Engineer: The target is a bacterial GyrI-like small molecule binding domain-containing protein: MNQEEYIQLGLNGEAPLKIIMRGSIEEVETNKVGVVSIVFATMDKKLAAEKIKEWSSKESQSYYMVYSVPLDTDLTALEHYPSIAITKEDLA

The starting antibody Fv, numbered sequentially along each of its heavy (HC) and light (LC) chains, is: VH: QVQLVQSGAEVKKPGASVKVSCKASGYSDDVYTINWMRQAPGQGLEWMGWIINLLDTTKYADKFQGRVTFTLDTSISTAYMELSRLRSDDTAVYYCARTEVKSGYYREYWGQGTLVTVSS VL: DVVMTQSPLSLPVTLGQPASISCRSSQSPSFFGMGPSLHWYLQKPGQSPQLLIYKVSNRASGVPDRFSGSGSGTDFTLKISRVEAEDVGVYYCMQDGKKPITFGQGTKLEIK

Structure prediction before any mutation:
């Protein structure tokens, strides 16, 4: 799936809480470091869609993703759970 | 099940514009994507870009930037692709495809295609 | 752009025999460590393309289990365990992990 299809998964989830995560590559001296942050949380699906569009278009070097997050649940059991992998390829 | 019905074949002269419609038979409150592709006679598939129904967010392939516009009228479940300044190498069958994704659910529906012929 | 290269481009097959189509990408169609976003389509004569396999190995709804996909990195394969007359057409791989979305050249499958 591409980024837009994963955004569909995140927005179309049943849980009302939507979170937006950002993955970025930052330089520390001569090294590259992957940074993953939660940058937004809302119960408003439309607002979540607006923010992910806005931030993705303005920060083309960063990866943004939205997730539907149920409470009191092991999130790793979800098909599309809050996670971003930073790989050697991303750090090259 | 969603069906996509496209507008009929068109014949255009160089320099003109064409607007292809893509009407969905079903309604959805979910976020979905409409991709536009084309296929020149005897050739493979070429991606032109996409539109997302929420906020009508668009992305155009660089080759078409400045010549193509995607719009979506959700009140009649119809997506549109308009290509301007047509030239003979724009002769192709144009396809819309709708992708719907949610947990445990991945569906993709294609329109029947619209032949656009550009000839002097 | 990610270049998708299919092999073979023409595939004559005897009914009931297996078929295999290769797709190689110039770079991995992965996205921030997510698995390859690689899909397979069939375009039957006179029809629109239809999705067969998404995300390398998942069969789309209604696709027979004689179709299977596999692969990783930059090398991907579509297999048909027993070719039937309805399988005739052009097969495309497509990646949408990196922009722009790109298709392979197509593999024309024909019955001998």
């Amino acid at each position: 799936m591409n980024q837009e299809e994963y955004i569909q998964l995140g927005l179309n989830g049943e849980a009302p809480l939507k979170i937006i995560m950002r993955g970025s590559i930052e330089e520390v001296e001569t090294n590259k470091v992957g940074v993953v942050s939660i940058v937004f949380a809302t119960m408003d699906k439309k607002l979540a869609a607006e923010k992910i569009k806005e931030w993705s278009s303005k920060e083309s070097q960063s990866y943004y993703m939205v997730y539907s997050v149920p409470l009191d649940t092991d999130l790793t059991a979800l098909e599309h759970y809050p996670s971003i992998a930073i790989t050697k390829e991303d750090l090259a | 099940q969603v069906q996509l019905v496209q507008s009929g074949a068109e014949v255009k002269k160089p320099g003109a514009s064409v607007k292809v419609s893509c009407k969905a038979s079903g309604y959805s409150d979910d976020v979905y994507t409409i991709n536009w592709m084309r296929q020149a006679p005897g050739q493979g598939l070429e991606w032109m870009g996409w539109i997302i129904n929420l906020l009508d967010t668009t992305k155009y392939a660089d080759k078409f930037q400045g010549r193509v516009t995607f719009t979506l009228d959700t009140s009649i479940s119809t997506a549109y692709m308009e290509l301007s300044r047509l030239r003979s190498d724009d002769t192709a069958v144009y396809y819309c495809a709708r992708t719907e994704v949610k947990s445990g659910y991945y569906r993709e529906y294609w329109g029947q295609g619209t032949l656009v012929t550009v000839s002097s | 752009d990610v270049v998708m290269t299919q092999s073979p481009l023409s595939l004559p097959v005897t009914l009931g025999q297996p078929a295999s189509i290769s797709c190689r990408s110039s770079q991995s169609p992965s996205f921030f460590g997510m698995g390859p976003s690689l899909h397979w389509y069939l375009q039957k004569p006179g029809q629109s393309p239809q999705l067969l396999i998404y995300k390398v190995s998942n069969r789309a709804s209604g696709v027979p289990d004689r179709f299977s996909g596999s692969g990783s990195g930059t090398d991907f394969t579509l297999k048909i365990s027993r070719v039937e007359a309805e399988d005739v057409g052009v097969y495309y791989c497509m990646q949408d992990g990196k922009k722009p979305i790109t298709f392979g050249q197509g593999t024309k499958l024909e019955i001998k």

Analyst: All structures and outcomes here are computed, not measured.

Engineer: What do HC L55E, V101G and S103Y with LC F31R do to binding?

Analyst: The predicted effect is negative. In the start, our incumbent, HC V101 rests against target M1, E5, Q8 and L9. Glycine removes that side chain, while HC 55 and LC 31 trade hydrophobic contacts for charges. The variant has no reliable pose, so the cause is uncertain.

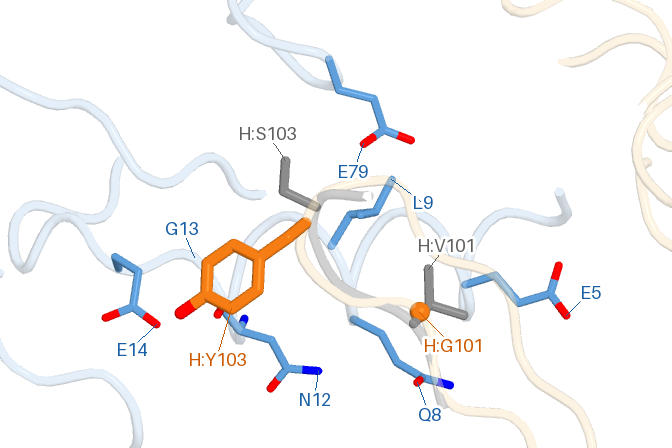
HC V101G and S103Y, overlaid on the incumbent's pose, with old side chains gray, new ones orange and target residues, including Q8 and E79, blue. Dashes in these pictures mark polar contacts in a single prediction; the discussion ignores those that don't recur across predictions.

Engineer: After HC Y32T and LC F32Y, does the antibody bind more or less avidly?

Analyst: Apparently neither; predicted binding is about unchanged. HC 32 only grazes target Q8 either way. LC Y32 keeps target Y63 but loses G23 and I86, at no evident net cost.

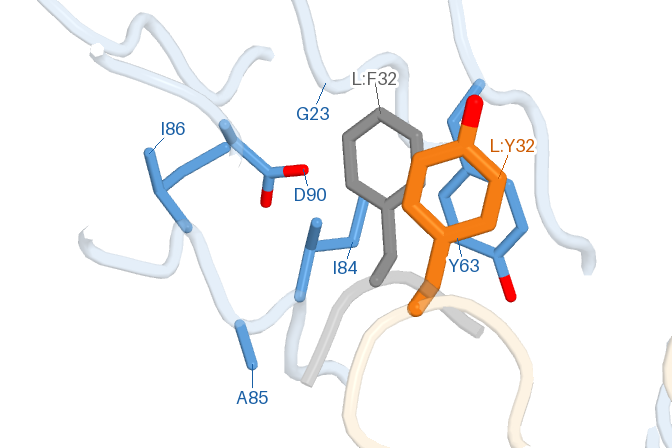
LC F32Y near target G23, Y63 and I86.

Engineer: So if I introduce LC S37V and D96P, does binding go down?

Analyst: No, it is predicted to hold steady. Valine still touches target M1 but loses serine's hydrogen bonds to the M1 and N2 backbone. Proline bonds to target N2 through its backbone and removes a negative charge near E5, which may compensate.

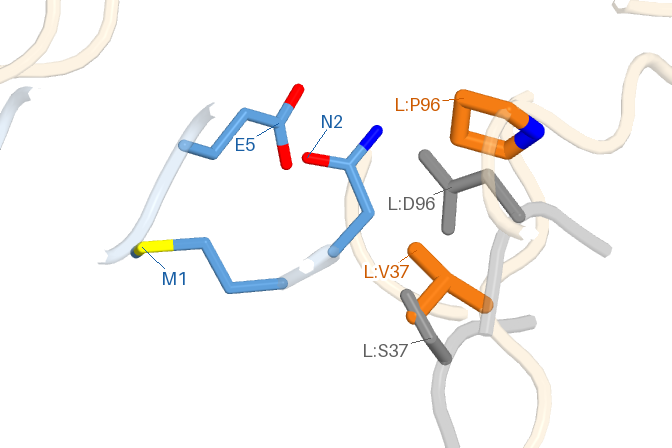
LC S37V and D96P beside target M1, N2 and E5.

Engineer: Do HC L54H, T57N and Y106I with LC F31L make a gain-of-binding variant?

Analyst: No, it loses predicted binding. The original residues touch target A49, K53, M1, E5 and Y63, and isoleucine cannot reproduce HC Y106's hydrogen bond to target E5. That is only a possible cause, since the variant's placement is uncertain.

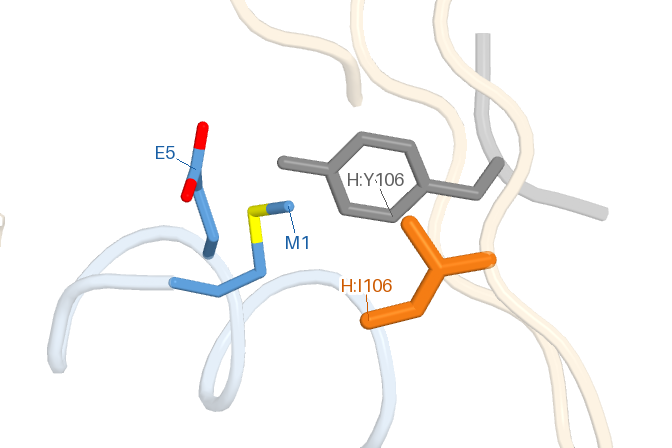
HC Y106I with target M1 and E5.

Engineer: Do HC L54M, T99Y and V101Y with LC D96Q make a better or worse binder?

Analyst: A worse one, as modelled. The backbones of HC T99 and V101 hydrogen-bond to target Q8, holding the loop close to that helix. Tyrosines may be too bulky there, though no dependable pose confirms it.

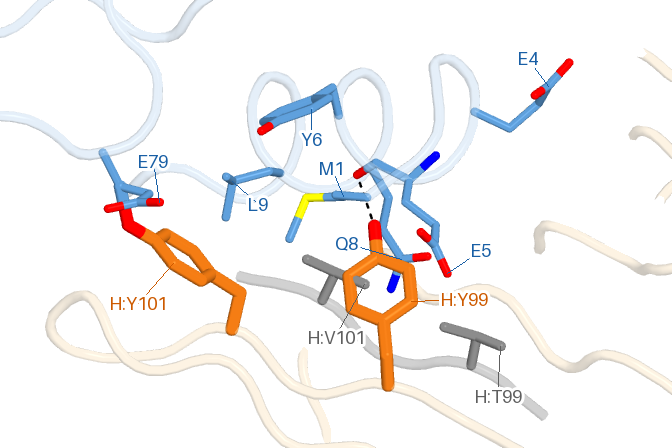
HC T99Y and V101Y near target E5, Q8 and L9.

Engineer: Does HC V101H with LC F31S bind more tightly than the incumbent?

Analyst: No, it is expected to bind less tightly. Histidine puts a polar ring where valine meets the target helix, and serine removes the ring against target Y63. With the pose unresolved, either could be responsible.

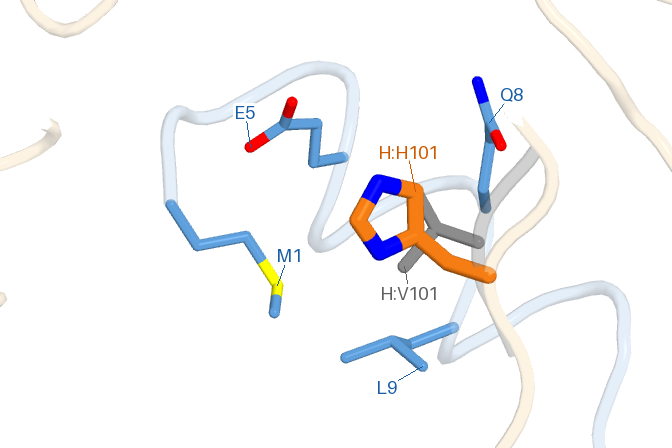
HC V101H among target M1, E5, Q8 and L9.

Engineer: What is the effect of HC Y32F and S103K with LC D96S and K99Y?

Analyst: Negative, by prediction. Tyrosine cannot keep LC K99's salt bridge to target E4, and the hydrogen bonds from HC S103 to target E79 and LC D96 to target N2 may change. No trustworthy pose shows which matters.

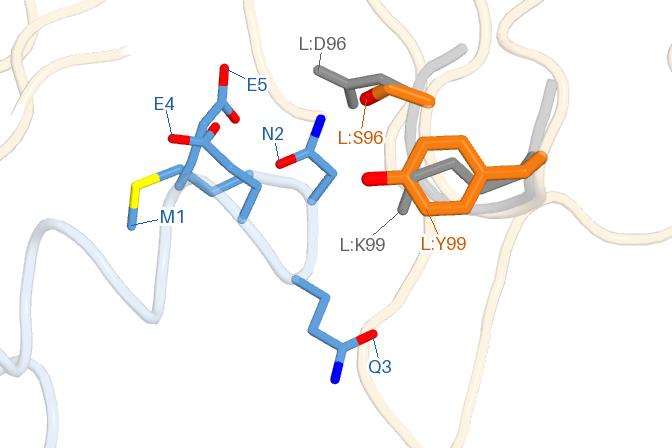
LC D96S and K99Y near target N2, E4 and E5.

Engineer: After LC F31M and M34Y, is binding more or less avid?

Analyst: Neither, the prediction suggests. LC 31 moves from target Y63 to Q3, while LC 34 keeps target Y6 but leaves Y63. This patch seems to accept other large, mostly hydrophobic side chains.

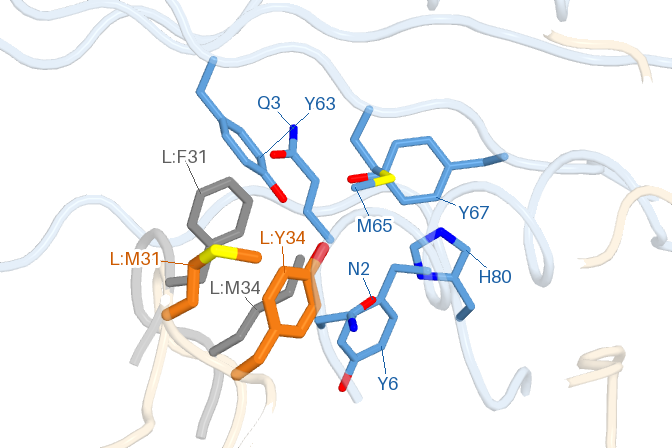
LC F31M and M34Y with target Q3, Y6 and Y63.

Engineer: If I introduce HC T57V and LC D96W, does binding drop?

Analyst: No, modelled binding stays about level. Valine, shaped like threonine, still meets target K53. Tryptophan lies against target N2 and E5, and its backbone bonds to N2, but HC T99 loses contact with target E5.

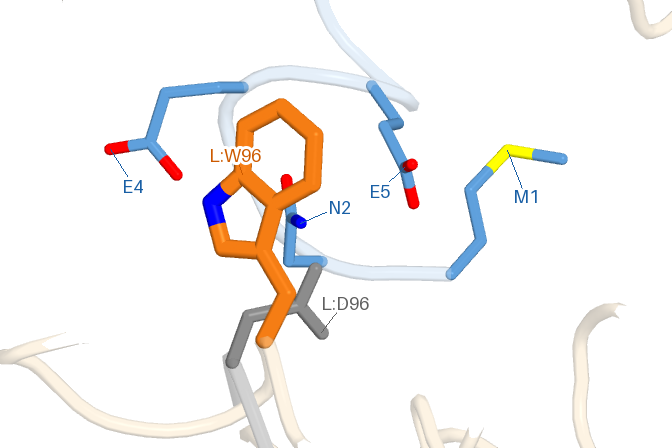
LC D96W beside target N2 and E5.

Engineer: Should HC I52H with LC S37H count as a gain-of-binding variant?

Analyst: No, it loses computed binding. HC I52 sits against target E4, and the small LC S37 bonds to the backbone of target M1 and N2. Histidine rings may fit poorly, but the variant cannot be placed reliably.

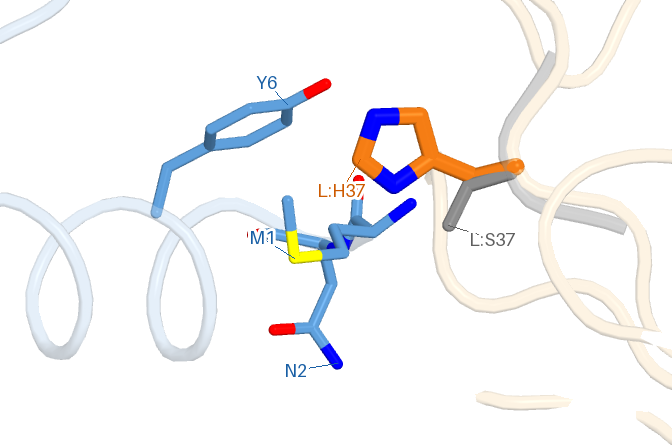
LC S37H, overlaid on the incumbent's pose, with target M1, N2 and Y6.

Engineer: Is the binder better or worse with HC V31I and K102E?

Analyst: Predicted to be worse. Isoleucine might crowd target Q8 and L11, which HC V31 touches, and glutamate reverses a charge near target E79, inviting repulsion. Both ideas are tentative without a credible pose.

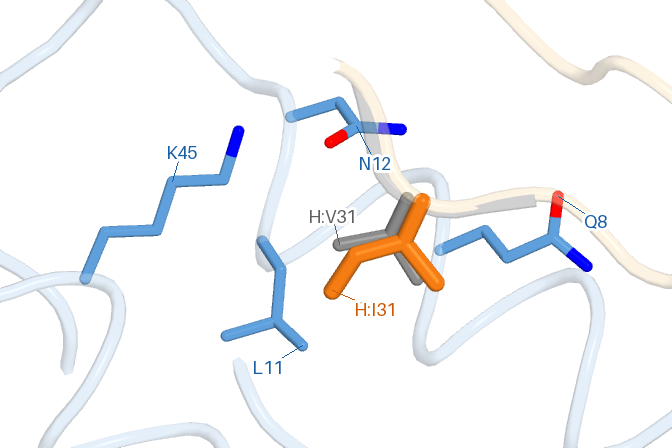
HC V31I near target Q8, L11 and N12.

Engineer: Does the variant with LC F31Q and I101Y bind more tightly than the incumbent?

Analyst: Yes, more tightly in the prediction, and it becomes the incumbent. LC 31 gives up target Y63, but LC Y101 hydrogen-bonds to target N2 and E4, where isoleucine makes no lasting contact. Tyrosine's reach and hydroxyl plausibly help, though neither edit is isolated.

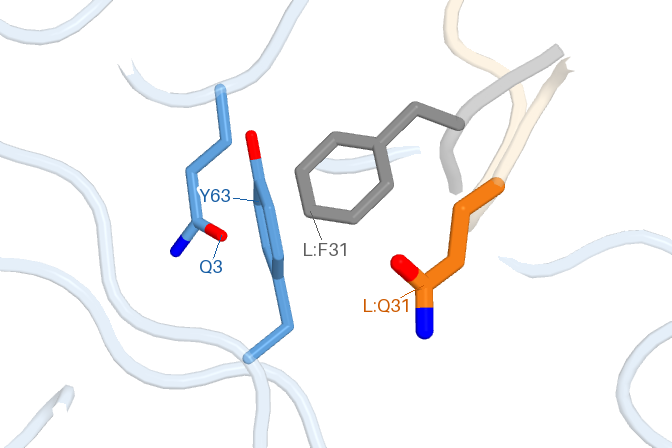
LC F31Q with target Q3 and Y63.

Engineer: What is the effect of HC S103D with LC K55V?

Analyst: Positive, as computed, so both carry forward. LC 55 still touches target M1, and HC L54 gains target K45. Aspartate brings a like charge close to target E79, however, so the contacts explain the gain poorly.

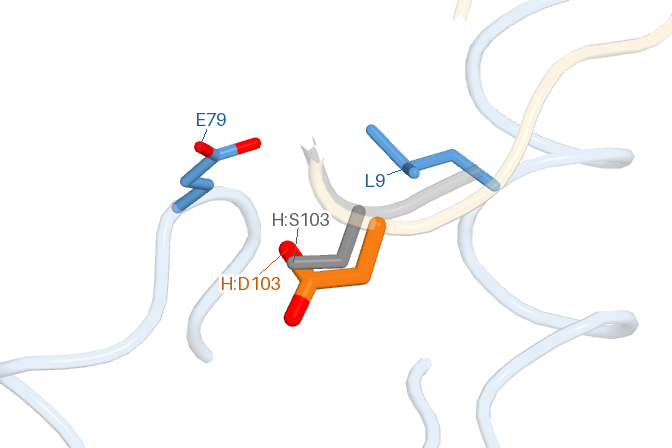
HC S103D near target L9 and E79.

Engineer: After HC V31Q and LC F32W, does it bind more or less avidly?

Analyst: Apparently neither; modelled binding is comparable, and the incumbent stays. Tryptophan extends beyond target Y63 to G23, S24, I25, I86 and D90. Meanwhile HC 31 loses target Q8, L11 and its backbone bond to N12, perhaps cancelling any benefit.

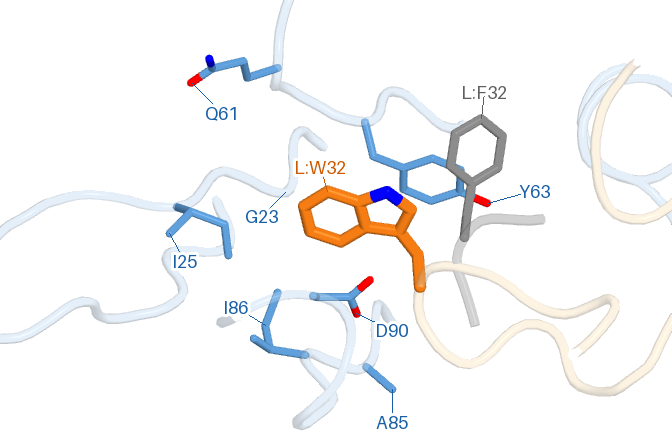
LC F32W among target I25, Y63, I86 and D90.

Engineer: So with HC Y32R and LC V55I, does binding go down?

Analyst: Yes, predicted binding drops sharply. Arginine only brushes target Q8 and N12, while LC 55 moves from target M1 to Y6. The pose shifts, and HC D29, D30 and V31 lose contacts with target K45, N12 and Q8 respectively, which may explain the drop.

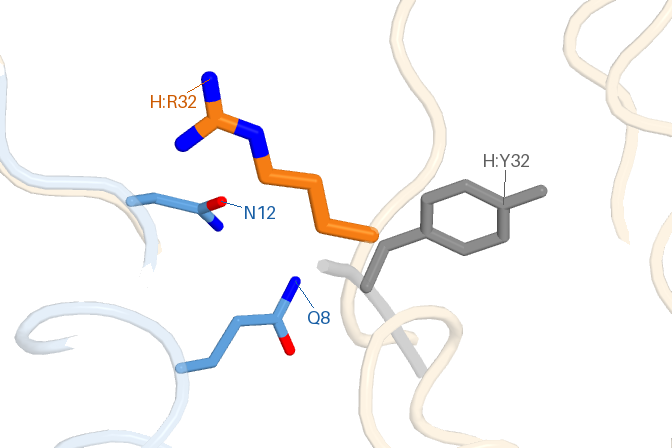
HC Y32R beside target Q8 and N12.

Engineer: Is HC D103E with LC D96S a gain-of-binding variant?

Analyst: Yes, it gains predicted binding and becomes the incumbent. The longer glutamate reaches target L78 and E79, bonding to E79's backbone despite their like charges. LC S96 keeps the backbone bond to target N2 and probably relieves repulsion from E5.

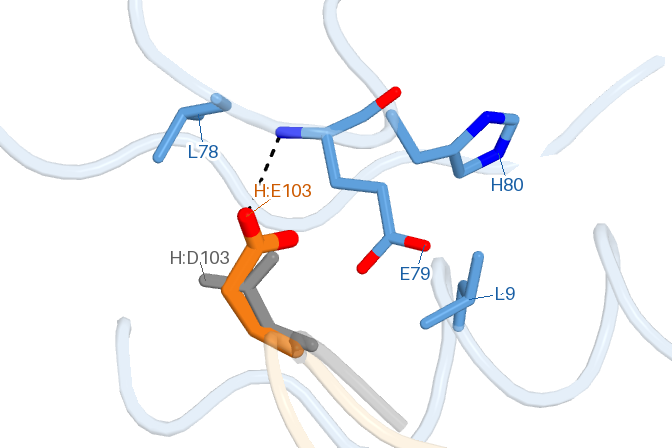
HC D103E near target L78 and E79.

Engineer: Do HC E103D and LC Q31F make it a better or worse binder?

Analyst: A far worse one, by prediction. Aspartate loses target L78 and E79 and merely skims L9. Phenylalanine touches target Q3 but lacks glutamine's contact with N2 and hydrogen bond to the Q3 backbone. Either loss could contribute.

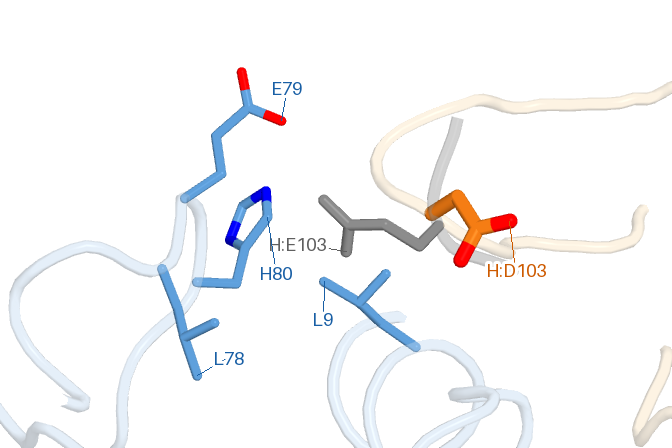
HC E103D with target L9, L78 and E79.

Engineer: Does HC E103D with LC Q31F, V55K and K99N bind more tightly than the incumbent?

Analyst: Yes, more tightly as modelled, and all four carry forward. HC D103 again only skims target L9, but LC F31 now nestles among target N2, Q3, Y6, Y63, M65 and I84. LC K55 makes little contact. LC 99 loses its salt bridge to target E4, which gains hydrogen bonds from HC T33 and W50. Only LC V55K and K99N distinguish this from the previous variant, so one or both apparently permit the rearrangement.

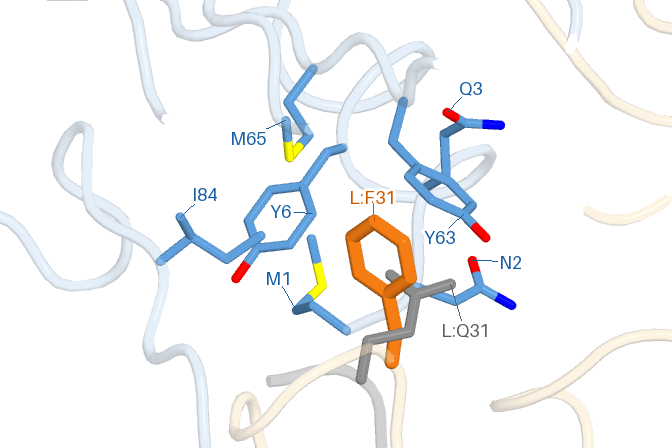
LC Q31F, with the old binder overlaid on the new pose, among target Y6, Y63, M65 and I84.

Engineer: Which design is best overall?

Analyst: That variant, which has a confident modelled interface and is predicted to bind far better than the start. Its net edits are HC S103D and LC D96S, K99N and I101Y: VH: QVQLVQSGAEVKKPGASVKVSCKASGYSDDVYTINWMRQAPGQGLEWMGWIINLLDTTKYADKFQGRVTFTLDTSISTAYMELSRLRSDDTAVYYCARTEVKDGYYREYWGQGTLVTVSS VL: DVVMTQSPLSLPVTLGQPASISCRSSQSPSFFGMGPSLHWYLQKPGQSPQLLIYKVSNRASGVPDRFSGSGSGTDFTLKISRVEAEDVGVYYCMQSGKNPYTFGQGTKLEIK

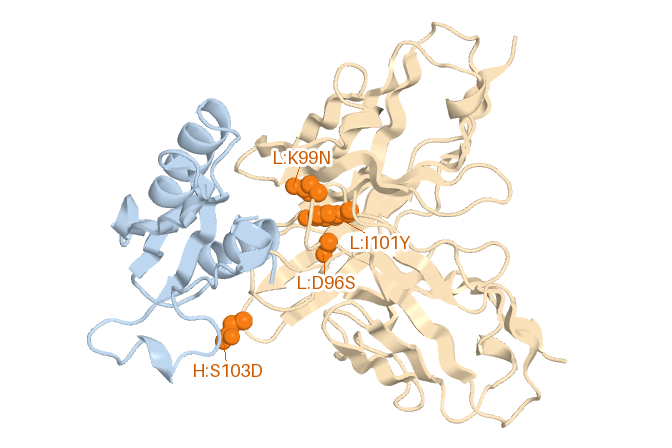
The final complex, with the target pale blue, the binder pale orange and side chains that differ from the start as orange spheres.

Engineer: What does this target want from a binder?

Analyst: The predictions favor neutral hydrogen-bonding partners along its N-terminal stretch: LC S96 and Y101 for target N2, HC T33, HC W50 and LC Y101 for target E4, and HC Y106 for target E5. They favor keeping the compact HC V31, T99 and V101, whose backbones bond to target Q8 or N12.

Large hydrophobic side chains at LC 31, 32 and 34 suit the patch around target Y6, Y63 and I84, although the fit of LC F31 depends on other edits. HC L54 and L55 cover target A49, and HC D56 pairs with target K53.

The predictions argue against replacing HC V101, and against HC Y32R with LC V55I, though every such loss involves several edits. They also favor judging edits in combination, since the same pair can appear in both a far worse variant and the best one.